Interviewer: The target is DSBA oxidoreductase from Streptomyces.

Target sequence: MGRADAPVVMIEYADFQCGYCGKFARDTEPELIKKYVEDGTLRIEWRNFPIFGEESEAAARAAWAAGRQGRFWEFHAAAYAQGAKEKGFGEDRLQALAREAGVADPGRFAEDLDSDAARQAVRKDQEEAYGLGATSTPSFLINGRPVAGAQPMETFTEAIEAAKQAAEGNGR

Starting minibinder: SPFEEALEFAFNQYMSIKQFNKLMLKDDPELKKELRKEIKKLGKKLKKVKTEEDAEKLSEEIIKVLNKFMKKYKERQ

In silico complex, binder last:
């Protein structure tokens, strides 16, 4: 989400069943989008980091499958909506979330969800997270600066402003 | 509450170290077996957490164990 040439990149490593991830997605992330993504300062990238077992892994594959049809961020919003986690991420729920997200081809979504490509994409993200030393969800990199957990808004704004200033101060 | 937040944080880390063992160590049965023993000890401690201090101490222990095994994993690549 955001401009490809944004001076600040935040990478989010998260699990759809993580309560802290859901709280960040509902409370803090929309404010960061409004303040920094909309003005071209920030690009947000997602990495799947499922840590709660099979339903977390399935939700991660479903998010990837929705992304194949250009609906990743709509799926993300639906999956993190208040009360959504409590309904679980079984197959029927993932199909319902995909429909809510506006996924156009549910047959293709189901095939992608169960594909080796989806499993490999999620595994690559998991390996990246552990390789960076992440111990739980959510974990973030902001232009390479680690932020652990769903910290207060001020922690993210401070990190983003510092990264923006560093990128502009170098004239590069 | 502070206790419930600390307990949830430690639980999430416990789940993360279990997933690390399953995913990252699947091709190293000796290291996987070694970490499984630590995970079992951590799980027993998690069931005994009654205070915020217990949860915080457990969280610190989980981080140390995970960092130790991440280092061993990287060395054996």
């Amino acid at each position: 989400m955001g401009r490809a040439d944004a001076p600040v990149v935040m990478i989010e490593y998260a699990d759809f069943q993580c309560g802290y991830c859901g709280k960040f997605a509902r409370d803090t992330e929309p404010e960061l989008i409004k303040k920094y993504v909309e003005d071209g300062t920030l690009r947000i990238e997602w990495r799947n980091f499922p840590i709660f077992g099979e339903e977390s892994e399935a939700a991660a594959r479903a998010a990837w499958a929705a992304g194949r049809q250009g609906r990743f961020w709509e799926f993300h919003a639906a999956a993190y909506a208040q009360g959504a986690k409590e309904k679980g991420f079984g197959e029927d729920r993932l199909q319902a979330l995909a429909r809510e997200a506006g996924v156009a081809d549910p047959g293709r979504f189901a095939e992608d969800l169960d594909s080796d490509a989806a499993r490999q994409a999620v595994r690559k993200d998991q390996e990246e997270a552990y390789g960076l030393g992440a111990t739980s969800t959510p974990s973030f990199l902001i232009n390479g600066r680690p932020v652990a957990g769903a910290q207060p808004m001020e922690t993210f704004t401070e990190a983003i402003e510092a990264a923006k200033q560093a990128a502009e101060g170098n004239g590069r | 509450s502070p206790f419930e937040e600390a307990l949830e944080f430690a639980f999430n880390q416990y789940m993360s170290i279990k997933q690390f063992n399953k995913l990252m160590l699947k091709d190293d049965p000796e290291l996987k077996k070694e970490l499984r023993k630590e995970i079992k000890k951590l799980g027993k401690k998690l069931k005994k957490v009654k205070t915020e201090e217990d949860a915080e101490k457990l969280s610190e222990e989980i981080i140390k164990v995970l960092n130790k095994f991440m280092k061993k994993y990287k060395e054996r690549q």

Every structure and binding effect discussed here is computed, not measured.

How would you describe the impact of M24Q on binding?

Designer: Negative, the prediction says. In the binder's first helix, glutamine touches the target's E127 and Y130 just as methionine does, but neighboring L23 loses the target's Q126. A polar amide probably suits the aromatic ring less well, so the starting design remains the reference.

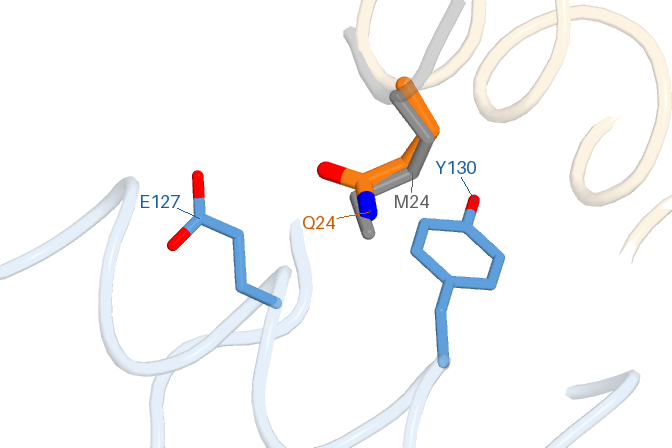
M24Q beside the target's E127 and Y130, with the old side chain gray, the new one orange and target residues blue. Each close-up shows one of several predicted models, with close polar atoms joined by dashes; the discussion ignores those that don't recur across predictions.

Interviewer: True or false: S16A would cost the binder some binding.

Designer: True, binding is predicted to drop. Alanine keeps the contact with the target's I51 and a backbone hydrogen bond to its Y130, but loses serine's side-chain bonds to Y130 and the target's T135 backbone. The missing hydroxyl likely explains the drop, and serine stays.

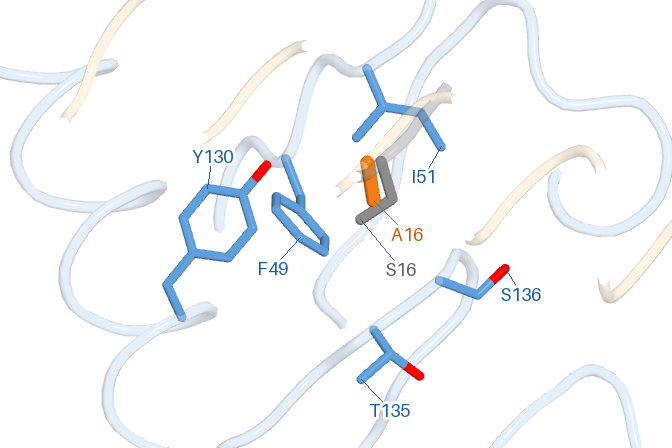
S16A with the target's I51, Y130 and T135.

Interviewer: Does E5P strengthen or weaken the complex?

Designer: Neither, as modelled. This position, early in the first helix, hydrogen-bonds to the target's Y20 through its backbone. Proline preserves that bond, suggesting the glutamate side chain contributes little. The reference is unchanged.

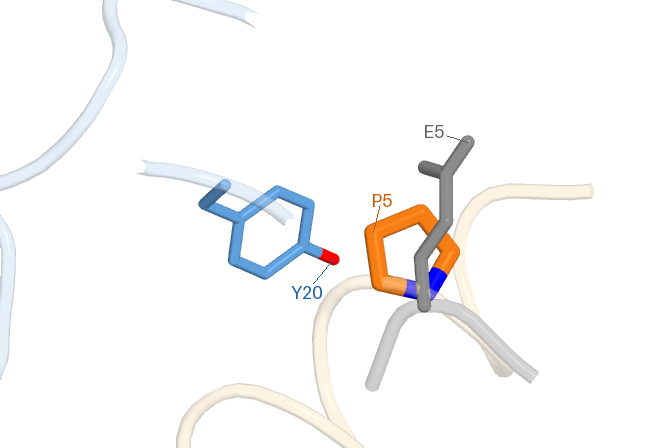
E5P next to the target's Y20.

Interviewer: What impact does Q19Y have?

Designer: Negligible, by the prediction. Like glutamine, tyrosine touches the target's I51 and hydrogen-bonds to its E57. The binder's F9 and N12 gain contacts while its S16 loses one, with no net benefit, so the change is not kept.

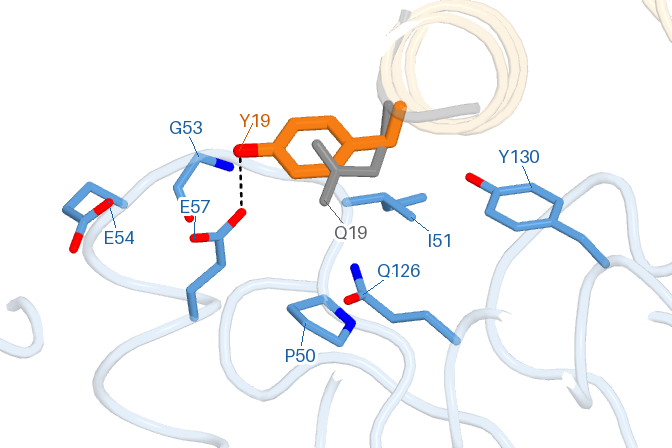
Q19Y among the target's I51, E57 and Y130.

Interviewer: True or false: F20H would give up some binding.

Designer: True, a loss is predicted. Histidine still rests against the target's Y130, but the backbone hydrogen bond to it disappears. The binder's M24 and M70 also lose contacts, although F9 and N12 gain some. Phenylalanine's larger, nonpolar ring probably seats this region better, and it stays.

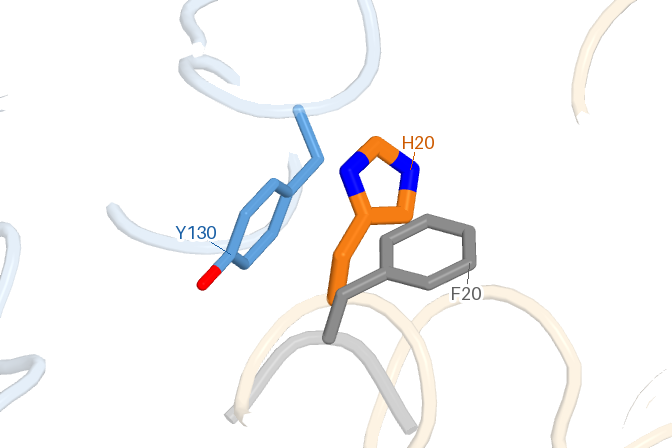
F20H beside the target's Y130.

Interviewer: Does L66F strengthen or weaken the complex?

Designer: It is predicted to strengthen it. From the binder's third helix, leucine reaches only the target's T135, whereas phenylalanine also reaches its Y130. That added aromatic contact seems to outweigh the binder's M70 slipping off the target's G133. This variant becomes the reference.

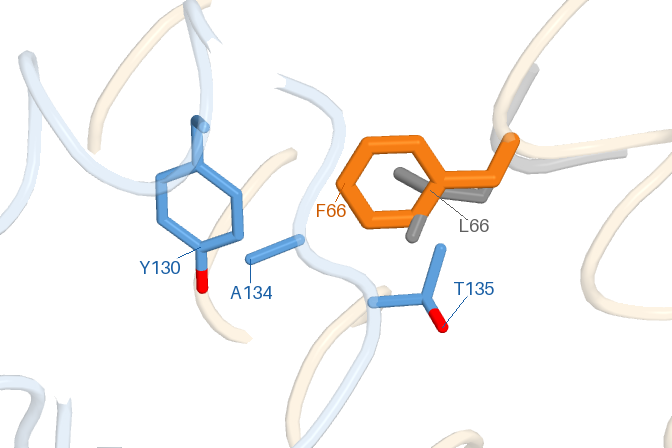
L66F with the target's Y130, A134 and T135.

Interviewer: How would you describe the effect of F66Y?

Designer: Negligible, most likely. Tyrosine keeps the ring contacts with the target's Y130 and T135 and adds a hydrogen bond to its A134 backbone. That bond may only repay the cost of taking the hydroxyl out of water. Phenylalanine remains.

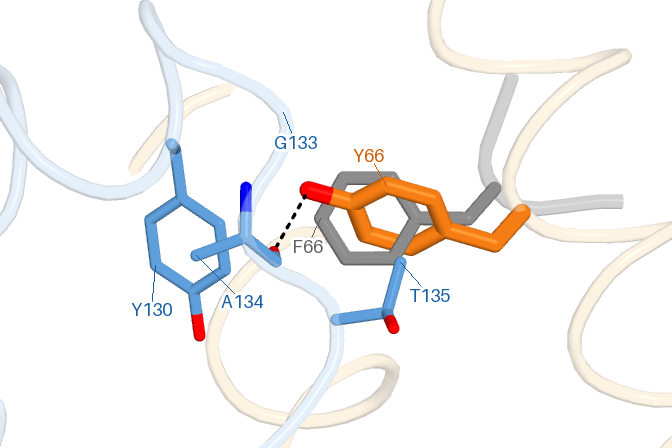
F66Y near the target's Y130, A134 and T135.

Interviewer: True or false: N12I would cost some binding.

Designer: False, predicted binding is retained. Asparagine lies against the target's F52, while isoleucine meets its Y20 and S136 instead, and the binder's E5 loses its bond to Y20. It looks like an even trade, and asparagine stays.

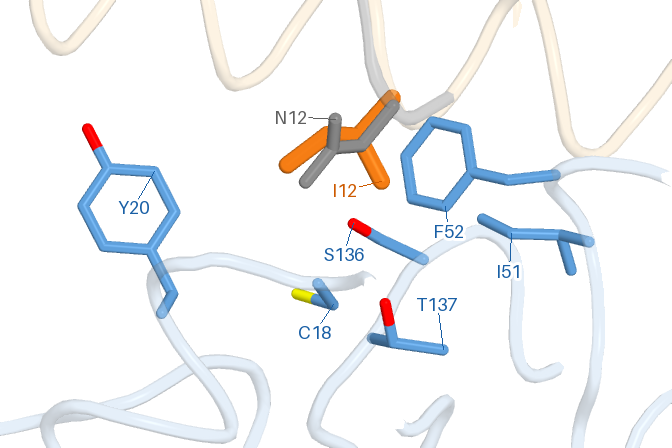
N12I among the target's Y20, F52 and S136.

Interviewer: With F66 in place, does E5P strengthen or weaken the complex?

Designer: Neither, the prediction says. This time proline exchanges the backbone hydrogen bond for a nonpolar contact with the target's Y20, and the binder's Q13 picks up the target's T135. The position appears tolerant, and the reference stands.

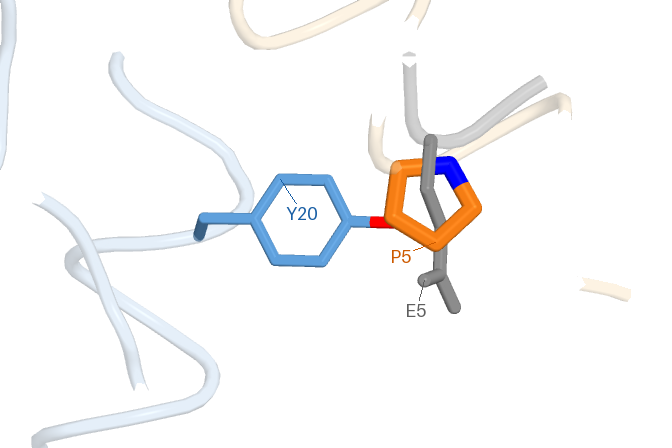
E5P alongside the target's Y20.

Interviewer: What is the impact of Q19K?

Designer: Positive, as computed. Glutamine's hydrogen bond to the target's E57 becomes a salt bridge, and lysine leans on the target's Y130 rather than its I51. The binder's F9 also gains a backbone bond to the target's Y20. Pairing opposite charges is the likely benefit, and K19 joins F66 in the reference.

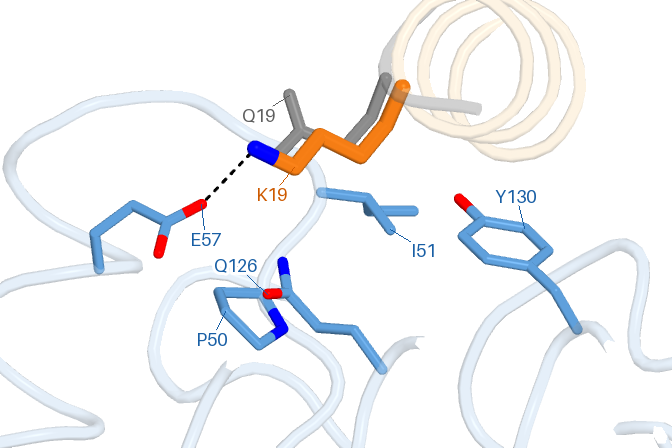
Q19K with the target's I51, E57 and Y130.

Interviewer: True or false: K71E would cost some binding.

Designer: False, binding is expected to hold. Neither residue at this third-helix position makes lasting contact with the target, which is presumably why reversing the charge matters so little. Lysine stays.

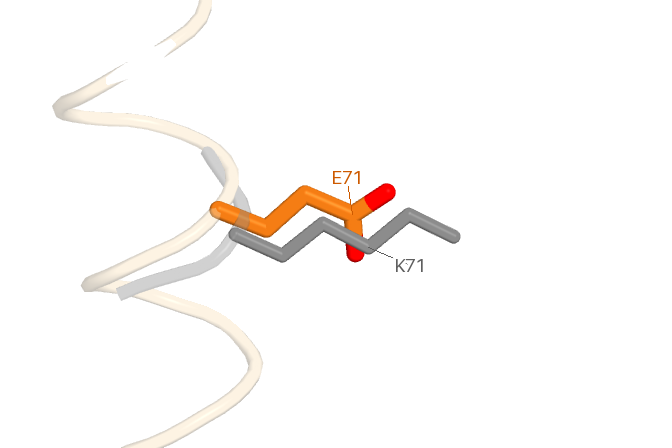
K71E, with no target residue near enough to be drawn.

Interviewer: Does N12E strengthen or weaken the complex?

Designer: It weakens the modelled complex. In the current reference, asparagine touches the target's F52 and S136 and hydrogen-bonds to its T137, both side chain and backbone. Glutamate keeps all that and adds the target's I51, while the binder's Q13 gains hydrogen bonds. However, the binder's E5, E8 and F9 lose interactions with the target's Y20. Since uncharged isoleucine is tolerated, partly burying a charge may be the problem. The change is dropped.

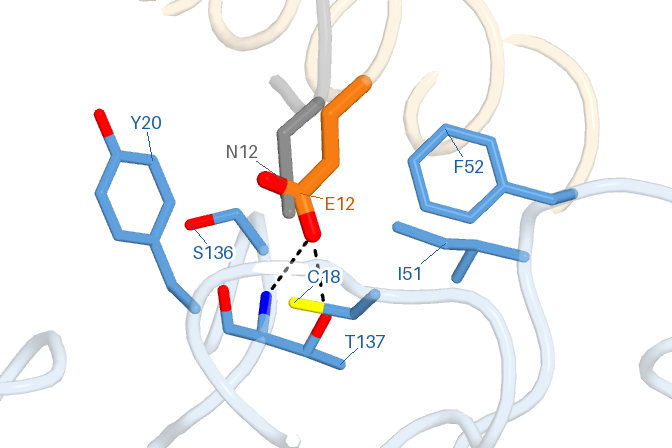
N12E among the target's Y20, F52, S136 and T137.

Interviewer: How would you describe the impact of Q13V?

Designer: Positive, according to the prediction. Both residues only graze the target's T135 and S136, and the binder's M70 loses the target's Y130, so the contacts don't explain the gain. V13 is carried into the reference.

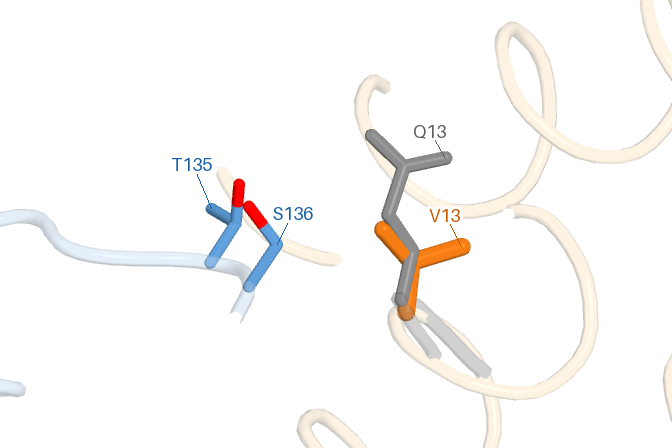
Q13V near the target's T135 and S136.

Interviewer: True or false: F11L would lose some binding.

Designer: False, predicted binding is about the same. Phenylalanine sits against the target's F52, which leucine hardly reaches. The binder's N12 and M15 also cover F52, perhaps making this contact dispensable. The reference keeps phenylalanine.

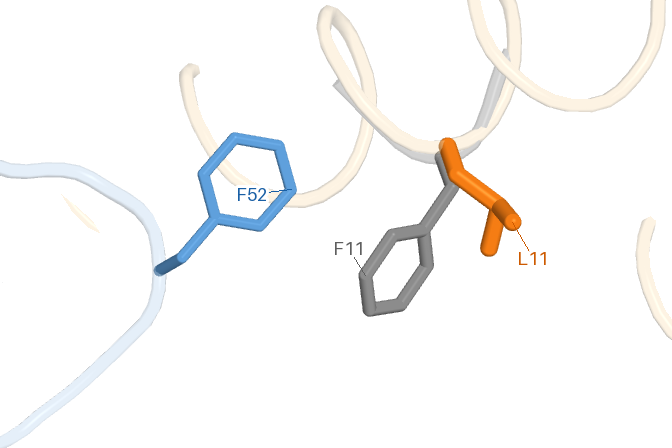
F11L beside the target's F52.

Interviewer: Does K19Y strengthen or weaken the complex?

Designer: It is expected to weaken it. Tyrosine touches the target's I51 and hydrogen-bonds to its E57, but gives up the salt bridge and the contact with its Y130. Tyrosine matches glutamine here and lysine beats both, which points to the positive charge. Lysine stays.

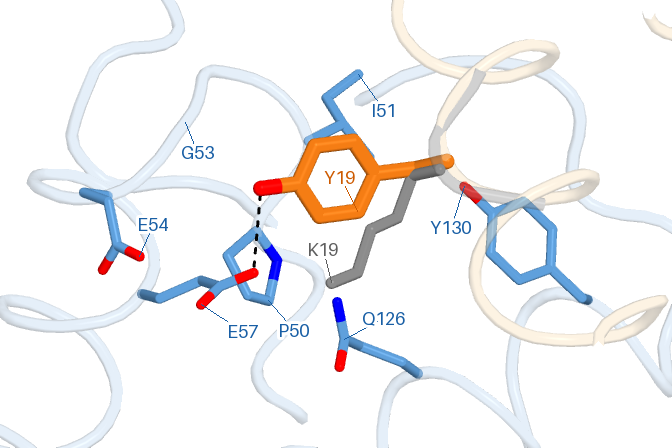
K19Y with the target's I51, E57 and Y130.

Interviewer: What effect does F9T have?

Designer: Very little, as modelled. Phenylalanine contacts the target's Y20 and S136 and bonds to Y20 through its backbone. Threonine offers just a hydrogen bond to Y20, and the binder's N12 loses S136. The ring seems optional, though the reference retains it.

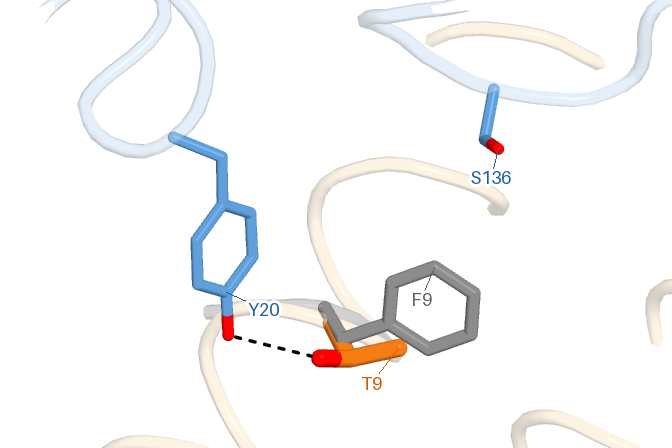
F9T near the target's Y20 and S136.

Interviewer: True or false: F11Y would cost some binding.

Designer: False, binding is predicted to hold. Tyrosine meets the target's F52 as phenylalanine does, and its hydroxyl finds no partner on the target. As with leucine, the position seems forgiving, and the reference is unchanged.

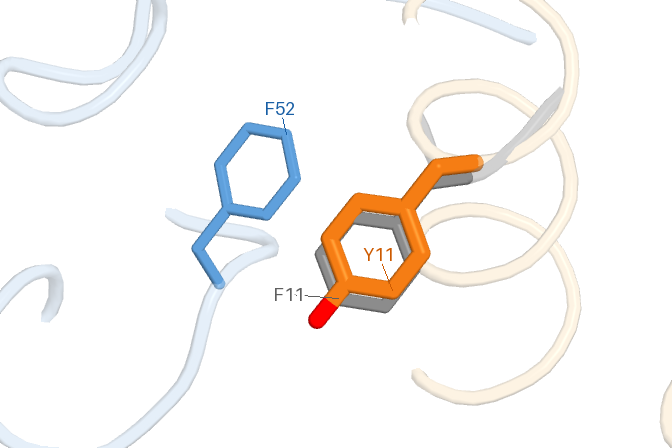
F11Y against the target's F52.

Interviewer: Which design comes out best overall?

Designer: The one carrying Q13V/Q19K/L66F. Its predicted binding is far better than the starting design's, and its interface is modelled with confidence.

Final sequence: SPFEEALEFAFNVYMSIKKFNKLMLKDDPELKKELRKEIKKLGKKLKKVKTEEDAEKLSEEIIKVFNKFMKKYKERQ

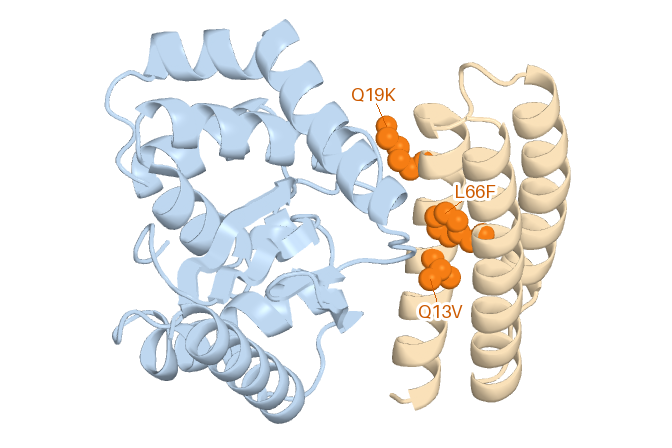
The whole final complex, with the target pale blue, the binder pale orange and side chains that differ from the start as orange spheres.

Interviewer: What does this target want from a binder?

Designer: The predictions favor surrounding the target's Y130 with large, nonpolar side chains: the binder's F20 and M24 from the first helix, and an aromatic ring at position 66 from the third. They also favor serine at binder position 16, hydrogen-bonding to the target's Y130 and T135 backbone, and lysine at 19, pairing with the target's E57. Valine is preferred to glutamine at 13, for unclear reasons.

Binder positions 5, 9, 11 and 71 tolerate the changes tried, and 12 accepts asparagine or isoleucine. The predictions argue against glutamate at 12, histidine at 20, glutamine at 24, and giving up either the hydroxyl at 16 or the positive charge at 19.